Engineer: The target is the Bro-N domain-containing protein from Bacteroidaceae.

Target sequence: MYEQKQKVVNHPLFGEIQVSQGEKGNTLYRAATVAERIGISDYKSYVGKTIKSYSIKIPKVNGLGYTTKMPIKFVDEDGIRSMLLIVCEQKIHRAMKDYKTQLTKL

Starting minibinder: MKLTKEEVMKKVRKKIRKLAEKKRPAIKKPSKKGRRKILKDMLSEALAIVYEAALENGVFSIDEILDYVTGYFKVYFKRLKKQ

Analyst: All structures and binding changes here are computational predictions, not measurements.

Engineer: The first step is L39I with L43Y, in binder helix 2. Leu39 grazes target Leu103, while Leu43 rests against target Leu85, Cys88 and Ile92. Does the pair reduce binding?

Analyst: Yes, predicted binding drops, so the starting design remains the parent sequence. Ile39 leans more firmly on Leu103, but Tyr43 trades Leu85 and Cys88 for target Tyr99, and binder Phe73 loses Ile92. The ring may fit poorly where leucine sat, though either edit could be responsible.

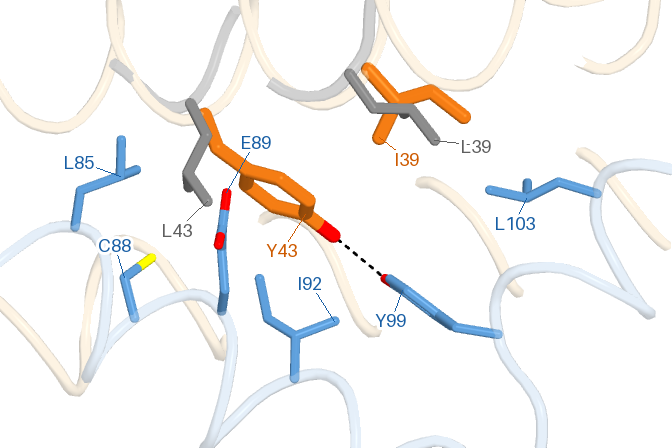
L43Y and L39I near target Leu85, Cys88, Ile92, Tyr99 and Leu103, with old side chains gray, new ones orange and target residues blue. Only one of the repeated predictions is pictured each time, with dashes for its possible hydrogen bonds; the text follows the consensus of the predictions, so the two can differ.

Engineer: Rate I62W with F77M, in binder helix 3: helps, hurts, or neutral? Ile62 touches target Leu13, Phe14 and Ile38, and Phe77 touches target Met96 and Leu103.

Analyst: Hurts, by prediction. Trp62 finds the same partners, while Met77 adds target Gln102 and Leu106. Those extra contacts don't explain the loss, though tryptophan may be too bulky for that hydrophobic patch.

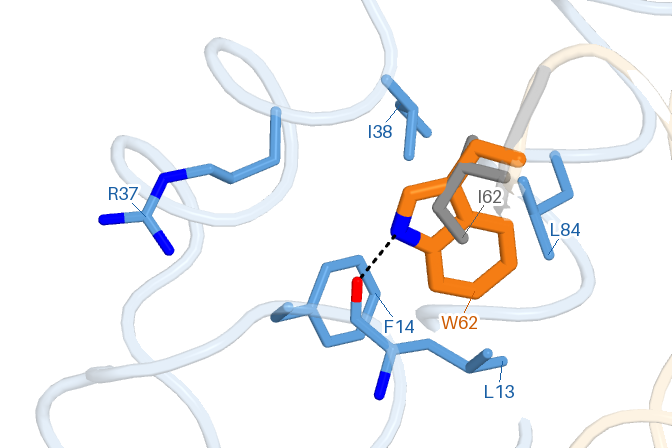
I62W beside target Leu13, Phe14, Arg37, Ile38 and Leu84.

Engineer: Is F77Y bad news for binding? It adds a hydroxyl to the binder ring that meets target Met96 and Leu103.

Analyst: No, the prediction is about level, and the parent sequence stays. Tyr77 keeps Met96 and lets go of Leu103, suggesting that this Leu103 contact contributes little.

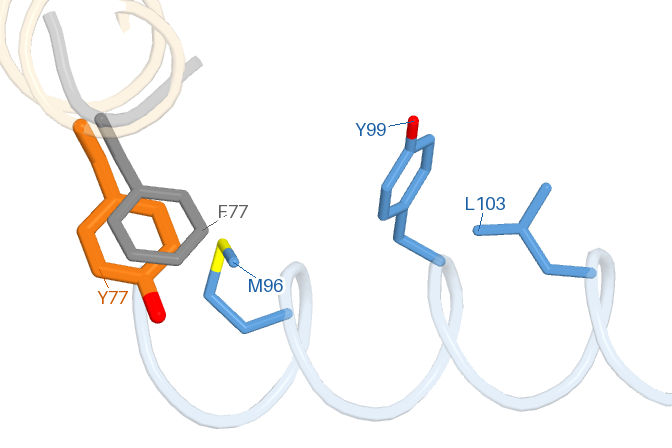
F77Y with target Met96, Tyr99 and Leu103.

Engineer: Quick check on L39M with A48L: gain, loss, or wash? Binder Leu39 brushes target Leu103, and Ala48, also in helix 2, has no lasting partner.

Analyst: A predicted loss. Leu48 reaches target Arg81, but Met39 settles against nothing, and binder Arg35 leaves target Leu106. The larger residue at 48 might disturb how the helix lies, but its effect can't be separated from methionine's.

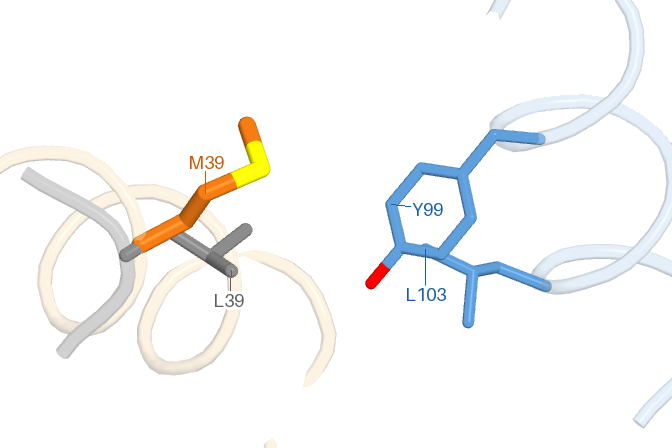
L39M near target Tyr99 and Leu103.

Engineer: Verdict on L47V? Binder Leu47, in helix 2, lies against Leu84 and Leu85 on a target helix.

Analyst: Beneficial in the prediction, and it joins the parent sequence. Val47 keeps only Leu84, but binder Tyr51, Ala54 and Lys74 gain contact with target Glu77, Leu13 and Ala95, respectively. Although binder Leu55 and Phe73 lose some contact, the shorter hydrophobic side chain probably lets the binder seat better overall.

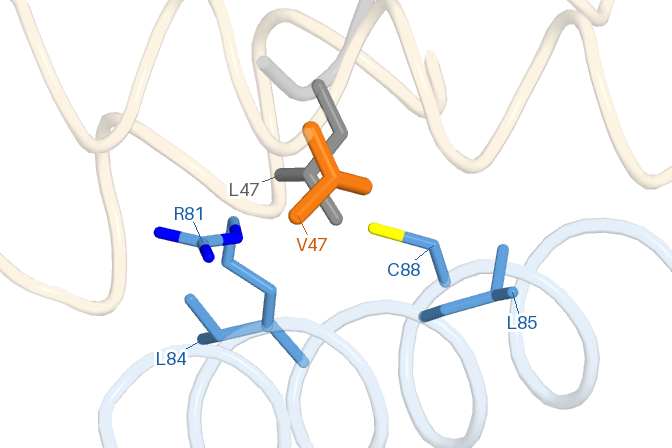
L47V facing target Arg81, Leu84, Leu85 and Cys88.

Engineer: Does I27Q with L39N weaken binding? Ile27, in binder helix 1, skims target Leu106, and Leu39 now rests on target Leu103.

Analyst: Yes, predicted binding falls sharply. Neither amide holds a target partner, and binder Lys32 and Arg35 lose contacts at the target's C-terminal end. Replacing two hydrophobic residues with polar ones may loosen the binder's own packing as well as that edge of the interface.

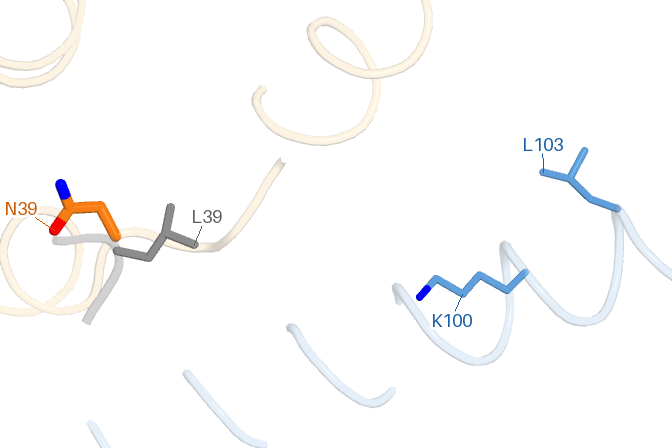
L39N near target Lys100 and Leu103.

Engineer: How do you rate L55V with I62V? Binder Leu55, in helix 2, contacts Pro12 in a target loop, and Ile62 sits against target Leu13, Phe14 and Ile38.

Analyst: The pair helps predicted binding, and both edits carry forward. Val55 only brushes target His11 and Pro12, while Val62 keeps all its partners. Binder Tyr51 now touches and hydrogen-bonds to His11, and Val47 reaches target Arg81. Trimming these side chains plausibly makes room for a closer fit, though neither earns the credit alone.

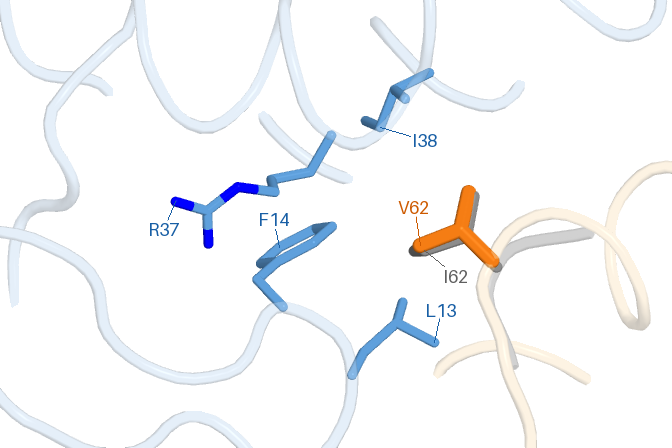
I62V beside target Leu13, Phe14, Arg37 and Ile38.

Engineer: Is A54E with T70Q bad news? Ala54, in binder helix 2, lightly touches target Pro12 and Leu13. Thr70, in helix 3, nestles against target Cys88, Lys91 and Ile92.

Analyst: Yes, predicted binding suffers badly. Glu54 touches Leu13 and hydrogen-bonds to its backbone, but Gln70 retains only Ile92, and binder Val47 loses target Arg81. Long polar side chains may be awkward at these close-fitting sites, even with a new hydrogen bond.

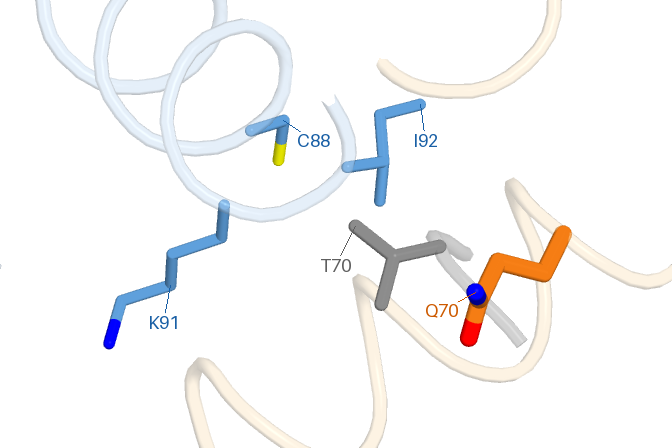
T70Q against target Cys88, Lys91 and Ile92.

Engineer: Is K81E a gain, loss, or wash? Binder Lys81, late in helix 3, makes only glancing contact with target Gln102 and Leu106.

Analyst: A predicted wash, so it isn't kept. Glu81 forms a salt bridge with target Lys100, while binder Lys32, Arg35 and Leu39 lose their hold on the target's C-terminal end. The changes may cancel, or this edge may simply matter little.

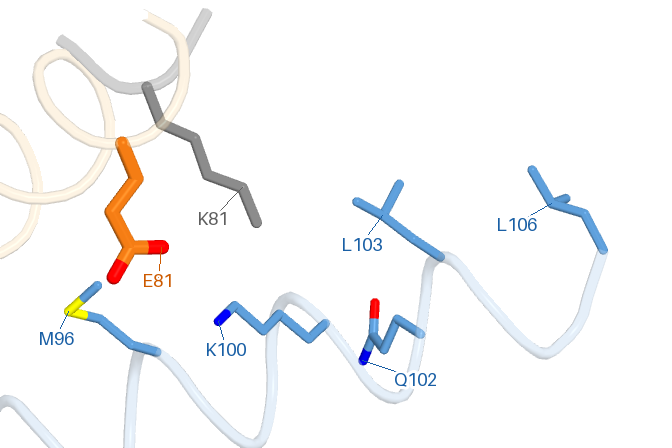
K81E with target Met96, Lys100, Gln102, Leu103 and Leu106.

Engineer: Your verdict on L43Y with L80F? Binder Leu43 currently contacts target Ile92, and Leu80, in helix 3, contacts target Leu106.

Analyst: Strongly detrimental, as modelled. Tyr43 shifts to target Leu85 and Glu89, Phe80 hardly reaches Leu106, and binder Phe77 loses Ile92. Tyrosine at 43 has now appeared in two losing pairs, which suggests a poor fit without isolating it.

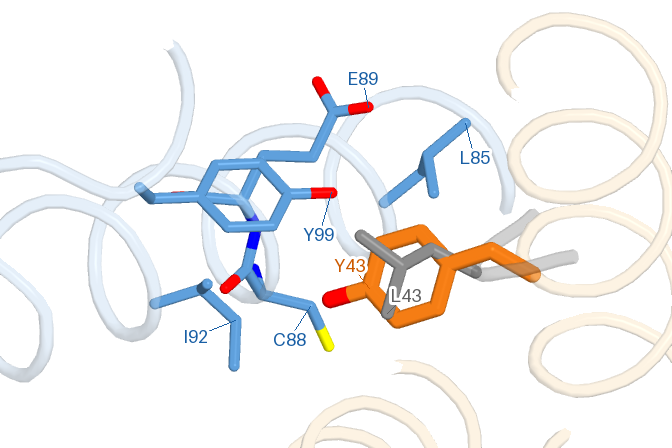
L43Y among target Leu85, Cys88, Glu89, Ile92 and Tyr99.

Engineer: Does S44E with A54R reduce binding? In binder helix 2, Ser44 just reaches target Leu85, and Ala54 grazes target Pro12 and Leu13.

Analyst: Yes, the predicted drop is large. The binder's placement becomes too uncertain to describe new contacts. One possibility is that long, charged side chains clash with the nonpolar surfaces these small residues faced.

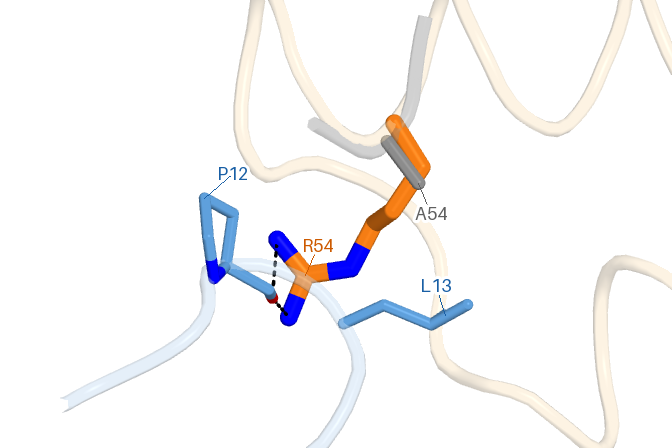
A54R near target Pro12 and Leu13.

Engineer: Does F73Y with L80H help, hurt, or do neither? Binder Phe73, in helix 3, now only skims target Ile92, and Leu80 rests on target Leu106.

Analyst: It hurts predicted binding. Tyr73 meets Ile92 more fully, but His80 has no stable partner, and binder Arg35 and Leu39 lose target Leu106 and Leu103. Added polarity may suit these hydrophobic surroundings poorly, though the contacts don't settle the cause.

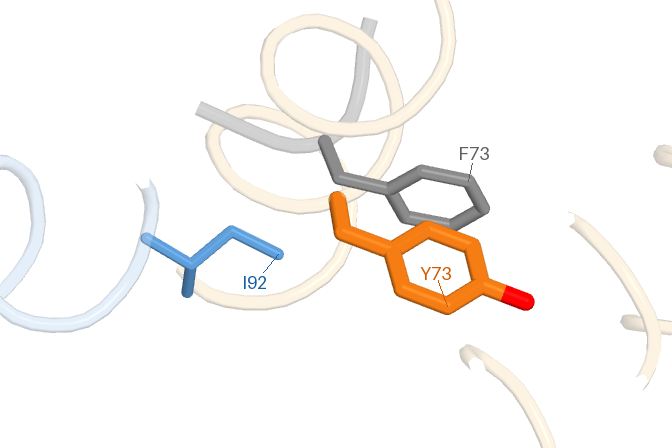
F73Y beside target Ile92.

Engineer: Is R36T with A54W bad for binding? Arg36, in binder helix 2, brushes target Lys100 and Thr104, and Ala54 brushes target Pro12 and Leu13.

Analyst: Yes, predicted binding is far weaker. Thr36 keeps a faint touch on Thr104. Trp54 presses against Pro12 and Leu13, but binder Tyr51 loses target His11, hydrogen bond included. Glutamate, arginine and tryptophan at 54 all accompany large losses, so space there is probably tight, although each came with a second edit.

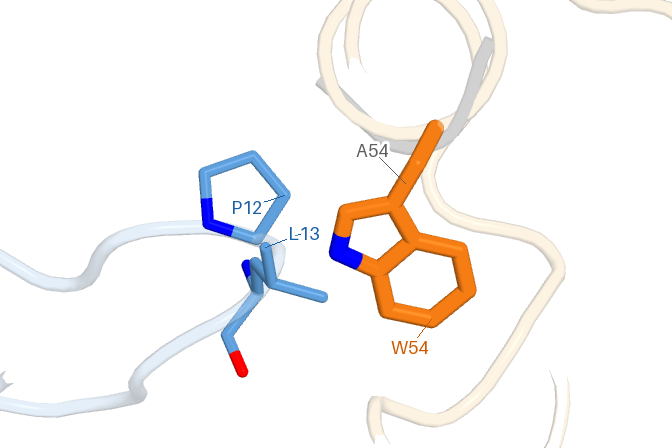
A54W against target Pro12 and Leu13.

Engineer: Gain, loss, or wash for R35K with K74E? Arg35, in binder helix 2, hydrogen-bonds to the backbone of target Thr104 and touches Leu106. Lys74, in helix 3, lies against target Ala95.

Analyst: A wash in the prediction, leaving the parent sequence unchanged. Lys35 still touches Leu106 and moves the hydrogen bond to that residue's backbone. Glu74 keeps Ala95 and adds target Met96. Both neighbours are nonpolar, which may be why reversing the charge appears to matter little.

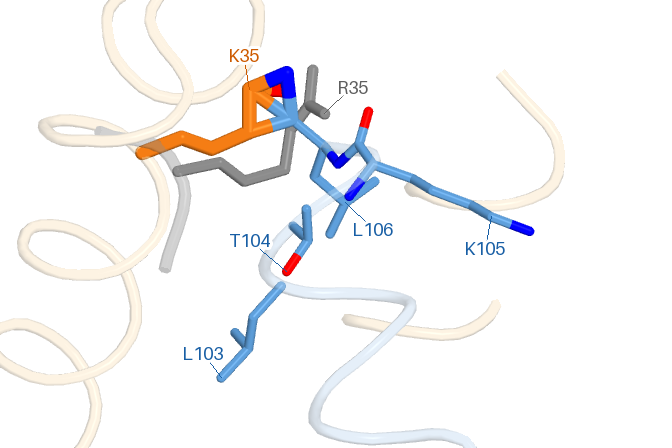
R35K beside target Leu103, Thr104, Lys105 and Leu106.

Engineer: Verdict on Y72F? Binder Tyr72, in helix 3, has no persistent contact with the target.

Analyst: Predicted to be neutral, and not carried forward. Phe72 also stays clear of the target, so the missing hydroxyl presumably had no role in the interface.

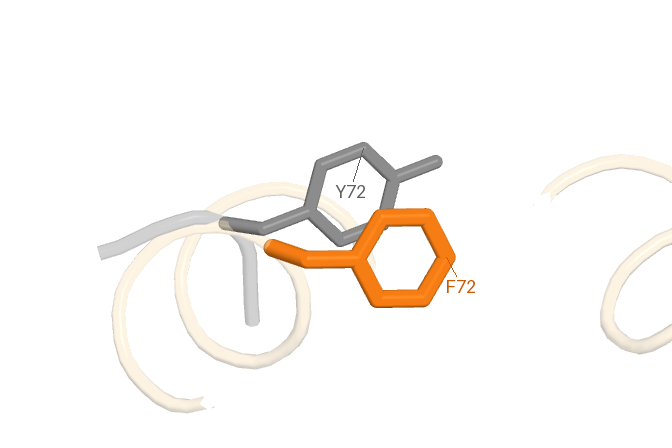
Y72F, with no target residue close enough to be drawn.

Engineer: Does L43K with K74V reduce binding? Binder Leu43 touches target Ile92, and Lys74 touches target Ala95.

Analyst: No, predicted binding increases, and both edits enter the parent sequence. Lys43 lies along target Glu89 and forms a salt bridge with it. Val74 covers Ile92 as well as Ala95, while binder Ala54, Phe73 and Lys78 gain target Leu13, Ile92 and Tyr99, respectively. Binder Lys32, Arg35 and Leu39 release the target's C-terminal end. The likely advantage is matched chemistry, with a positive charge by the acid and a nonpolar group on the hydrophobic patch, but their shares are unknown.

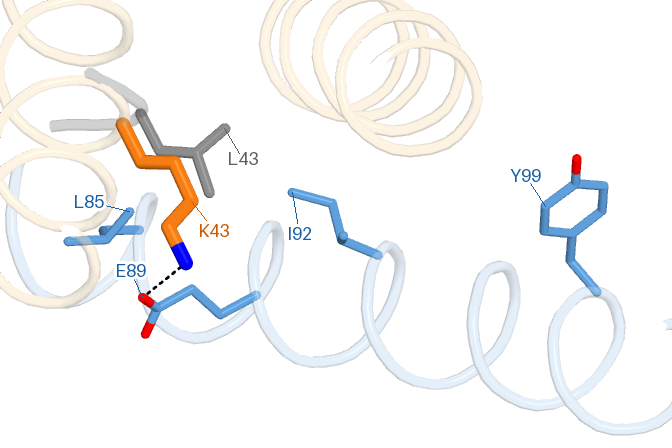
L43K with target Leu85, Glu89, Ile92 and Tyr99.

Engineer: Which design is best overall?

Analyst: The one carrying L43K, L47V, L55V, I62V and K74V. Its predicted binding is far better than the starting design's, and its interface is modelled with confidence.

Final sequence: MKLTKEEVMKKVRKKIRKLAEKKRPAIKKPSKKGRRKILKDMKSEAVAIVYEAAVENGVFSVDEILDYVTGYFVVYFKRLKKQ

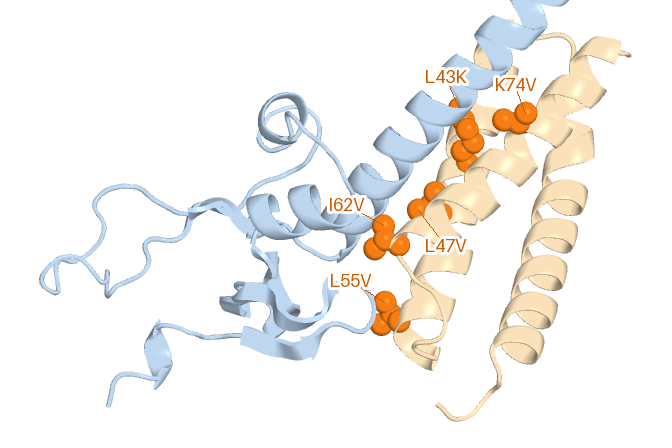
The whole final complex, with the target pale blue, the binder pale orange and side chains that differ from the start as orange spheres.

Engineer: What does this target want from a binder?

Analyst: The predictions favor compact, mostly hydrophobic side chains on binder helices 2 and 3. Val47 fits target Arg81, Leu84 and Leu85. Ala54, Val62 and Ile65 gather around target Leu13, with Val62 also reaching Phe14 and Ile38. Binder Leu66, Val69, Thr70, Phe73, Val74 and Phe77 follow the target helix from Leu84 to Met96.

Polar groups fit where they have partners. Binder Tyr51, never edited, lies among target Leu13, Ile80, Arg81 and Leu84 and hydrogen-bonds to His11 and Glu77. Binder Lys43 and Glu52 form salt bridges with target Glu89 and Arg81, respectively.

The predictions disfavor large residues at binder position 54, tyrosine at 43, tryptophan at 62, glutamine at 70, and the replacements tried for Leu39 and Leu80, though all that evidence comes from paired edits. They favor a close fit along the main hydrophobic surface over extra contacts at the target's C-terminal end.